User: The target is a bacterial GAF domain-containing protein: MTNDEKLNEFLDGVEGDSFREQCESMCGALREWSPHYDWVGFYWLKTDHLTLGAWSGEQATEHTRIPVSEGICGAAIREGKTVIVDDVQKDDRYLACFLSTRAEIVVPIFDKKNRLIGEIDIDSKQAGAFTDEDRQFLEALAKHVGSLKSGKA

The starting binder is this nanobody: QVQLVESGGGLVQPGGSLRLSCAASGFTFDVLLMGWFRQDPGKEREFVAALSSDGSSPAYADSVKGRFTISRDNAKNTLYLQMNNPKPEDTAVYYCARWDVGKDEDYAYAEIYWGQGTQVTVSS

How does it sit?

Advisor: All structures and outcomes here are computed predictions, untested by experiment. Numbering is sequential along each chain, without an antibody scheme.

The binder's CDR3 loop lies along a target strand, where Ala110 hydrogen bonds backbone to backbone with target Leu116, and Asp104, Tyr109 and Glu111 meet target Arg115. Binder Tyr107 reaches target Asp111 and Ile117. CDR1, CDR2 and framework residues cover the target helix bearing Arg78 and Glu79. This design is the first baseline for comparing binder substitutions.

User: Is my colleague right that Asp104 to Glu with Ala110 to Ile weakens binding?

Advisor: No, predicted binding is stronger, and this variant becomes the baseline. Glu104 preserves the salt bridge to target Arg115. Ile110 keeps the backbone bond and adds packing against target Leu45 and Leu116. Filling that hydrophobic patch plausibly helps, though neither substitution is tested alone.

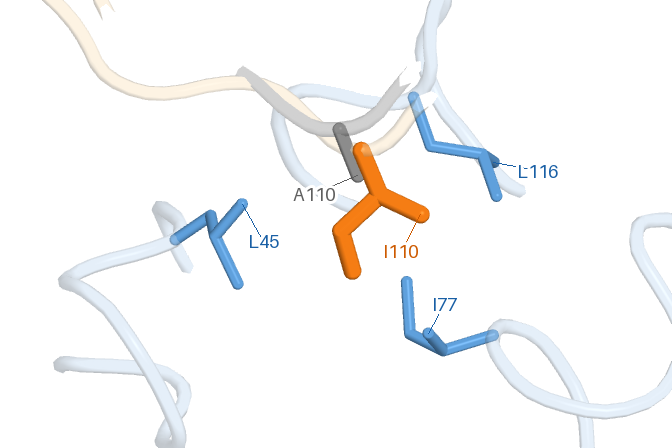
Ala110 to Ile near target Leu45, Ile77 and Leu116, with the old side chain gray, the new orange and the target blue. The close-ups each come from a single predicted structure, whose polar contacts are dashed; the discussion ignores those that don't recur across predictions.

User: Determine whether binding rises after Val101 to Ala and Glu111 to Gln.

Advisor: Yes, it rises in the model, and both join the baseline. These CDR3 residues still touch target Thr47 and Arg115 respectively. Binder Ile112 gains target Leu116 while Leu32 loses target Val68, so the contacts offer no clear explanation.

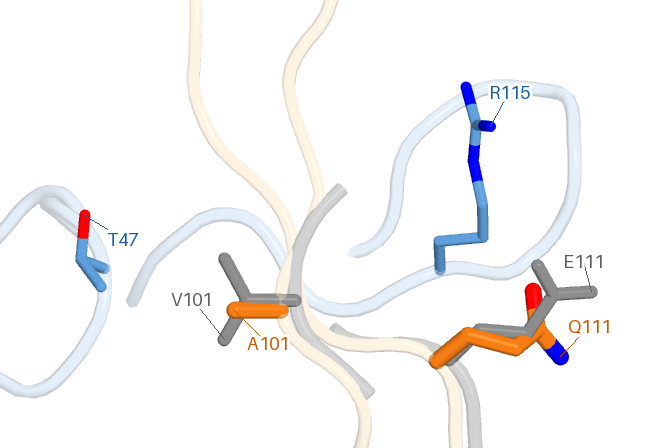
Val101 to Ala and Glu111 to Gln near target Thr47 and Arg115.

User: Is Leu32 to Val with Tyr109 to Leu harmful or helpful?

Advisor: Very harmful, by prediction. The model cannot place the binder reliably. In the baseline, CDR1's Leu32 touches target Asp48, and Tyr109 lies against target Arg115 and hydrogen bonds to it. Losing that ring may matter, but Val32 could contribute.

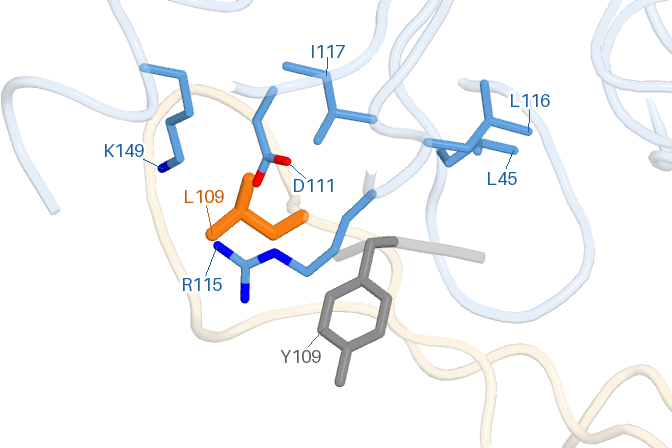
Tyr109 to Leu near target Arg115, Leu116 and Ile117.

User: Does changing both Leu32 and Tyr109 to Phe reduce affinity?

Advisor: No, predicted affinity seems steady, so the baseline stands. Phe32 makes no consistent contact, while Phe109 gives up the hydrogen bond but stays against target Arg115. Aromatic rings pair well with arginine's flat, charged end, suggesting the ring matters more than the hydroxyl.

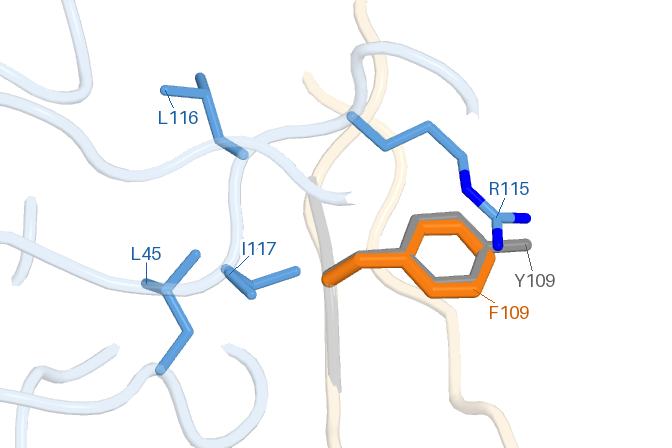
Tyr109 to Phe near target Arg115 and Ile117.

User: If I introduce Ala101 to Ile and Ile110 to Thr, does binding go down?

Advisor: No, computed binding holds steady, and neither is kept. Ile101 reaches target Leu45 as well as Thr47. Thr110, branched like isoleucine, retains the backbone bond and the packing on target Leu45 and Leu116.

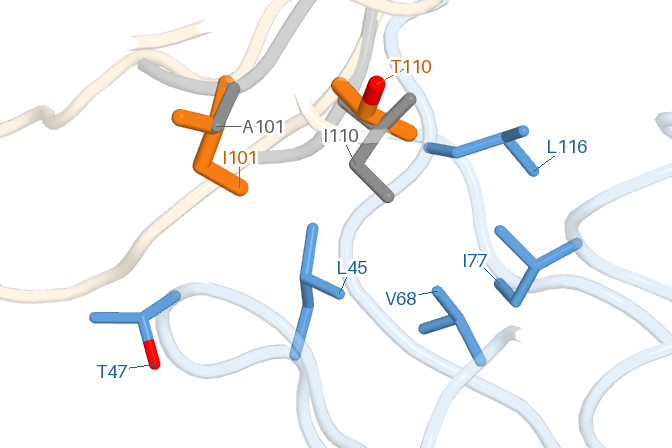
Ile110 to Thr and Ala101 to Ile near target Leu45, Thr47 and Leu116.

User: My colleague thinks Trp99 to Glu with Ile110 to His binds more poorly. Is that true?

Advisor: Yes, predicted binding is far poorer, with no dependable pose. In the baseline, CDR3's Trp99 rests on target Arg78 and hydrogen bonds to the backbone of target Ile77. The variant removes that ring and puts polar histidine at the hydrophobic patch; either could hurt.

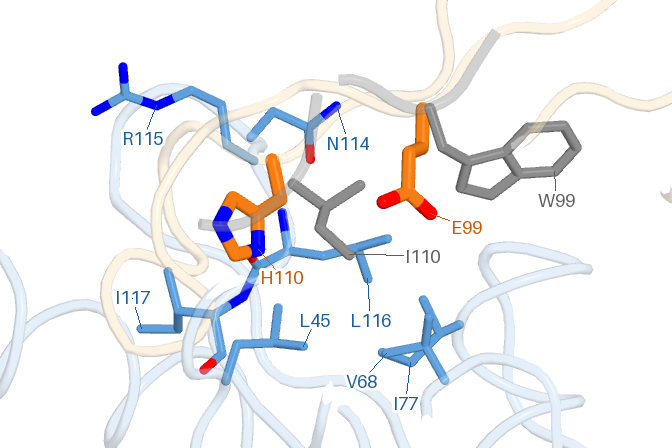
Ile110 to His and Trp99 to Glu, overlaid on the baseline pose near target Leu45, Ile77 and Leu116.

User: Does binding rise after Leu32 to His and Tyr109 to Gly?

Advisor: No, predicted binding falls sharply, and the binder's placement is again uncertain. Glycine leaves no side chain to cover target Arg115 and may loosen the loop, although His32's share is unknown.

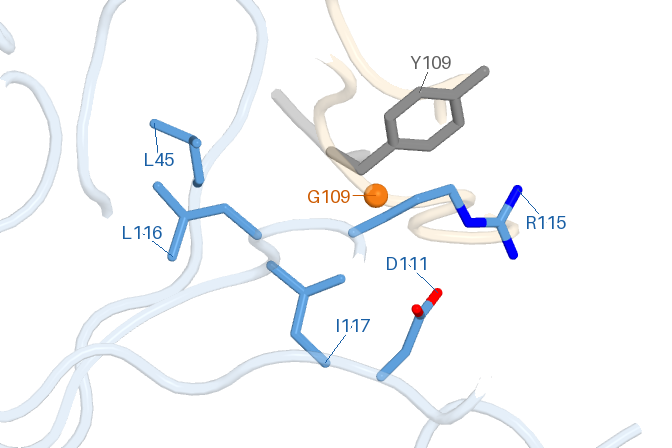
Tyr109 to Gly near target Asp111, Arg115 and Ile117.

User: Does Ser57 to Gln with Trp99 to Glu help or harm the complex?

Advisor: It is predicted to harm it. In CDR2, Ser57 only grazes target Ser69, and Gln57 finds no stable partner. Glu99 touches target Ile77 but loses the hydrogen bond and the packing on target Arg78. An opposite charge apparently cannot replace the ring.

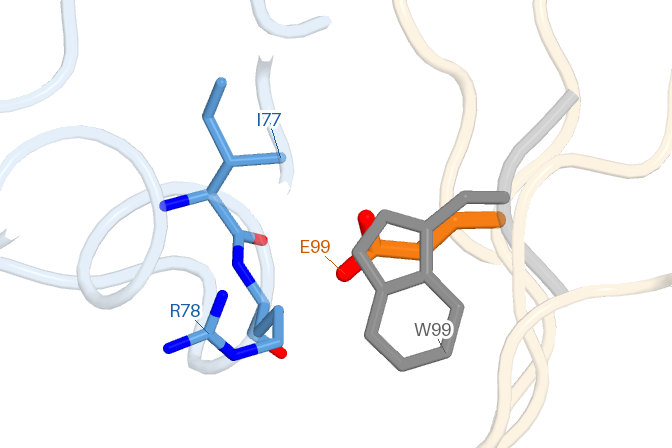
Trp99 to Glu near target Ile77 and Arg78.

User: Does Trp99 to Tyr with Ala108 to Trp reduce affinity?

Advisor: No, modelled affinity increases, making this the baseline. Tyr99 keeps a ring against target Arg78 and hydrogen bonds to that residue's backbone. In CDR3, Ala108 touches only target Leu45, whereas Trp108 spreads across Leu45, Lys46 and Thr47. Broader coverage may help, but the two effects are not separated.

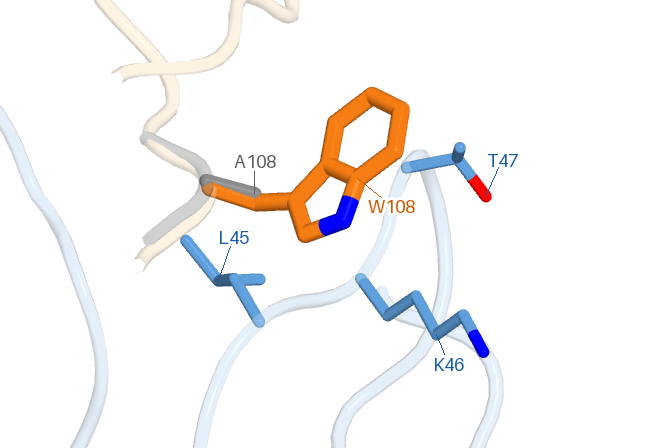
Ala108 to Trp near target Leu45, Lys46 and Thr47.

User: With Ser52 to Tyr and Ile110 to Val, does binding go down?

Advisor: No, it holds steady in the prediction, so the baseline stays. CDR2's Ser52 just brushes target Ser69, while Tyr52 hydrogen bonds to it and packs against target Val68. The shorter Val110 loses Val68, which Ile110 reaches in this baseline. Gain and loss may cancel.

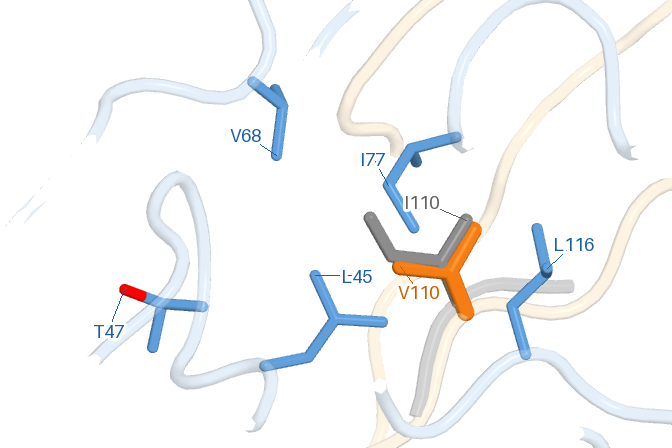
Ile110 to Val near target Leu45, Val68 and Leu116.

User: Is my colleague right that Ser57 to Gly with Tyr99 to Gly weakens binding?

Advisor: Yes, predicted binding is far weaker. Neither glycine holds a contact, and the framework's Lys65 loses its salt bridge to target Asp92. Since Ser57 hardly touches the target, stripping the ring from target Arg78 is the likelier cause.

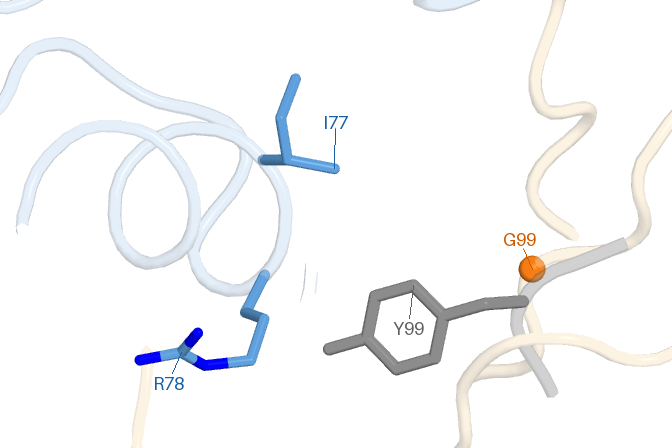
Tyr99 to Gly near target Ile77 and Arg78.

User: Determine whether binding rises after Leu33 to Val and Tyr109 to Val.

Advisor: No, computed binding falls. In CDR1, the shorter Val33 no longer reaches target Arg78. Val109 touches target Arg115 and Ile117 but has no ring or hydrogen bond. Both arginines probably end up less well covered.

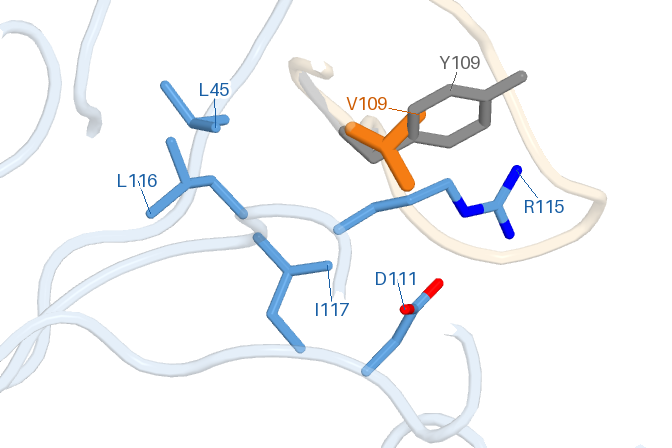
Tyr109 to Val near target Arg115 and Ile117.

User: Is Leu33 to Asn with Ala101 to Tyr harmful or helpful?

Advisor: Harmful, the model predicts. Asn33 loses target Arg78 and only skims target Val68, while Tyr101 touches target Thr47 just as alanine does. Leucine's nonpolar reach seems useful, though tyrosine's bulk could also cost something.

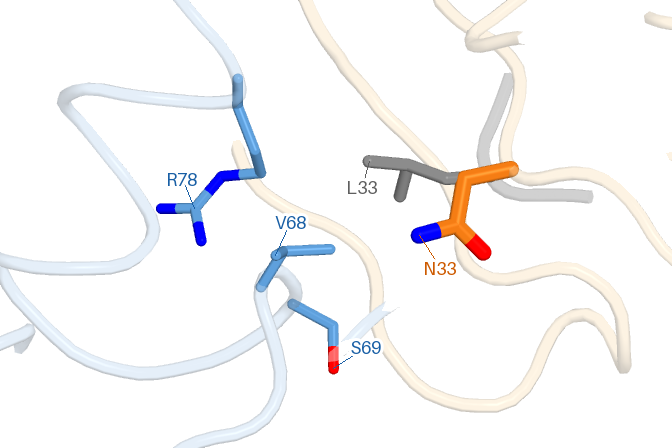
Leu33 to Asn near target Val68 and Arg78.

User: Does Tyr107 to Ala with Gln111 to Tyr reduce affinity?

Advisor: Yes, predicted affinity decreases greatly. Tyr107 hydrogen bonds to target Asp111 and nestles against target Ile117, Lys149 and Ser150; alanine keeps only a faint touch on Lys149. Binder Tyr111 still meets target Arg115, but Tyr109 loses its hydrogen bond there. The emptied Tyr107 site is the likelier cause.

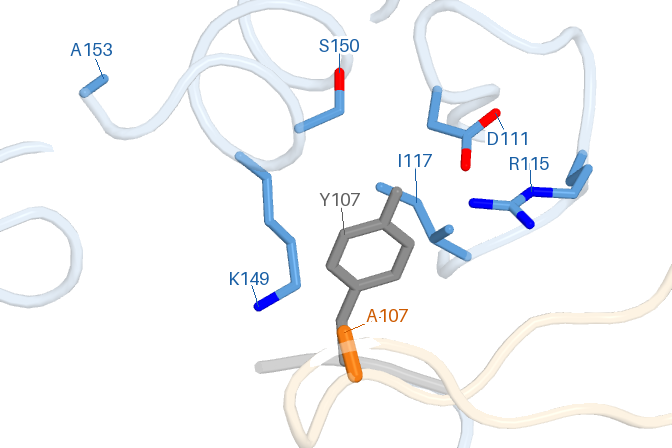
Tyr107 to Ala near target Asp111, Ile117, Lys149 and Ser150.

User: If I introduce Ile110 to Trp and Gln111 to Asp, does binding go down?

Advisor: Yes, it drops steeply in the model. Trp110 keeps the backbone bond and reaches target Thr47 and Ile77, but both it and binder Ile112 lose packing on target Leu116. Binder Asp111 touches target Arg115 without a salt bridge. Tryptophan may be too bulky here, though aspartate could share the blame.

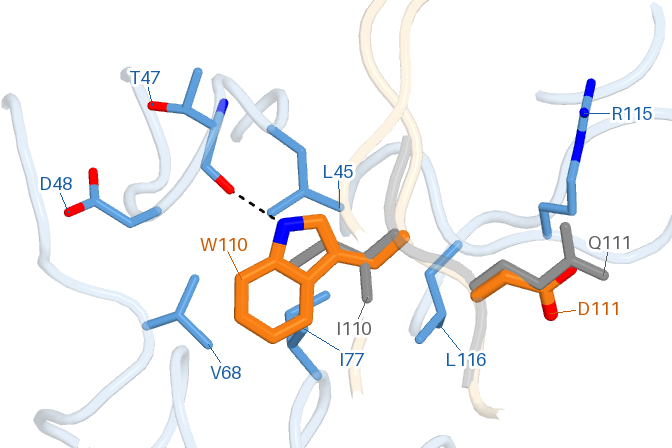
Ile110 to Trp and Gln111 to Asp near target Thr47, Ile77, Arg115 and Leu116.

User: My colleague expects Ala50 to Gln with Ser52 to Thr to bind more poorly. Do you agree?

Advisor: Yes, predicted binding is poorer. CDR2's Gln50 trades packing on target Arg78 for hydrogen bonds to it and to target Ser69's backbone, and Thr52 makes no lasting contact. Binder Phe47 and Ala59 also lose the target helix, suggesting glutamine disturbs a close fit.

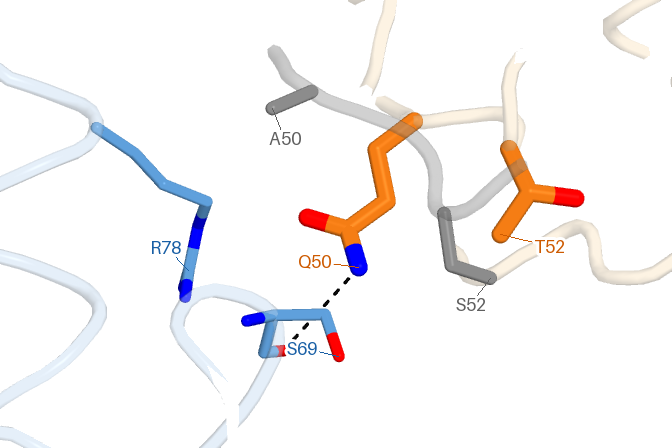
Ala50 to Gln and Ser52 to Thr near target Ser69 and Arg78.

User: Does binding rise after Tyr109 to Gln and Ile110 to Val?

Advisor: No, predicted binding falls heavily. Gln109 touches target Arg115 without the ring or hydrogen bond, and Val110 again loses target Val68. Valine is tolerated alongside Tyr52, which points toward Gln109, although Tyr52 may be compensating there.

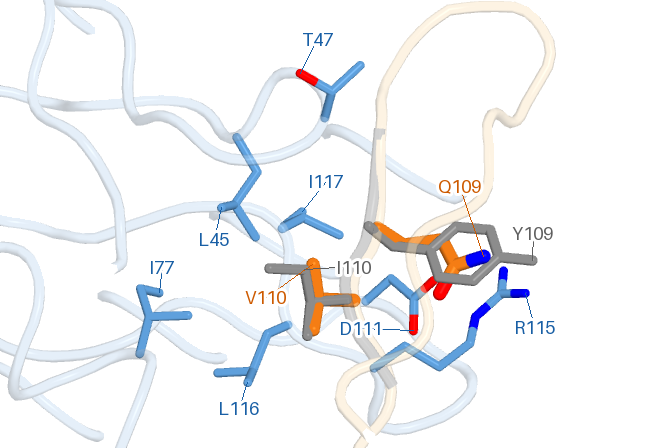
Ile110 to Val and Tyr109 to Gln near target Leu45, Arg115 and Leu116.

User: Is Ser52 to Val with Ala101 to Val harmful or helpful?

Advisor: Neither; it is predicted to be roughly neutral, and the baseline stays. Val52 grazes target Ser69 and Val101 touches target Thr47, much like the residues they replace.

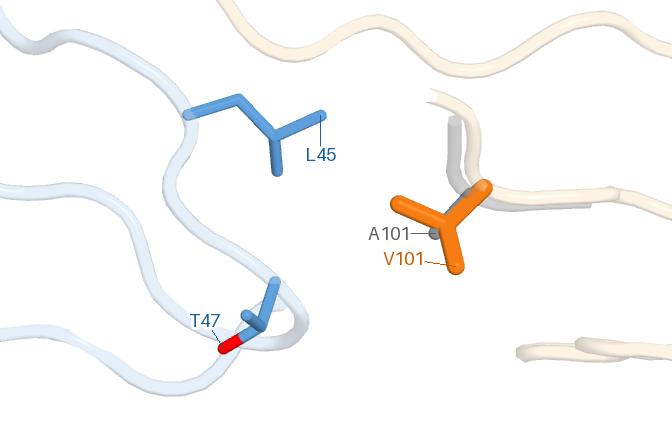
Ala101 to Val near target Leu45 and Thr47.

User: Which design comes out best?

Advisor: The one carrying Tyr99, Ala101, Glu104, Trp108, Ile110 and Gln111, all in CDR3. It has a confidently modelled interface and is predicted to bind far better than the start: QVQLVESGGGLVQPGGSLRLSCAASGFTFDVLLMGWFRQDPGKEREFVAALSSDGSSPAYADSVKGRFTISRDNAKNTLYLQMNNPKPEDTAVYYCARYDAGKEEDYWYIQIYWGQGTQVTVSS

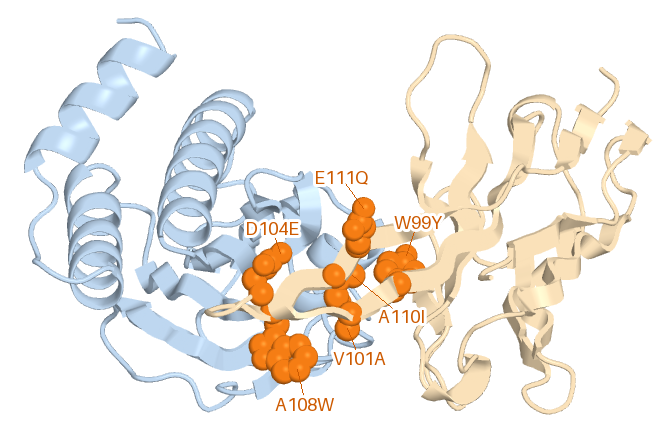
The final complex, with the target pale blue, the binder pale orange and the changed side chains as orange spheres.

User: What does this target want from a binder?

Advisor: The predictions favor aromatic rings against its arginines: Tyr or Trp at binder position 99 for target Arg78, and Tyr or Phe at 109 for target Arg115, with Glu104 supplying a salt bridge. They favor Tyr107 beside target Asp111, Trp108 over target Leu45 to Thr47, and a compact branched residue, such as Ile, at 110, whose backbone pairs with target Leu116. Leu33 and a small Ala50 suit the target helix, while binder positions 52 and 101 allow some variety.

Because substitutions come in pairs, these preferences are inferences. The predictions argue against removing the rings at binder positions 99, 107 or 109, placing Trp or His at 110, shortening Leu33, or crowding position 50, even when the replacement adds contacts.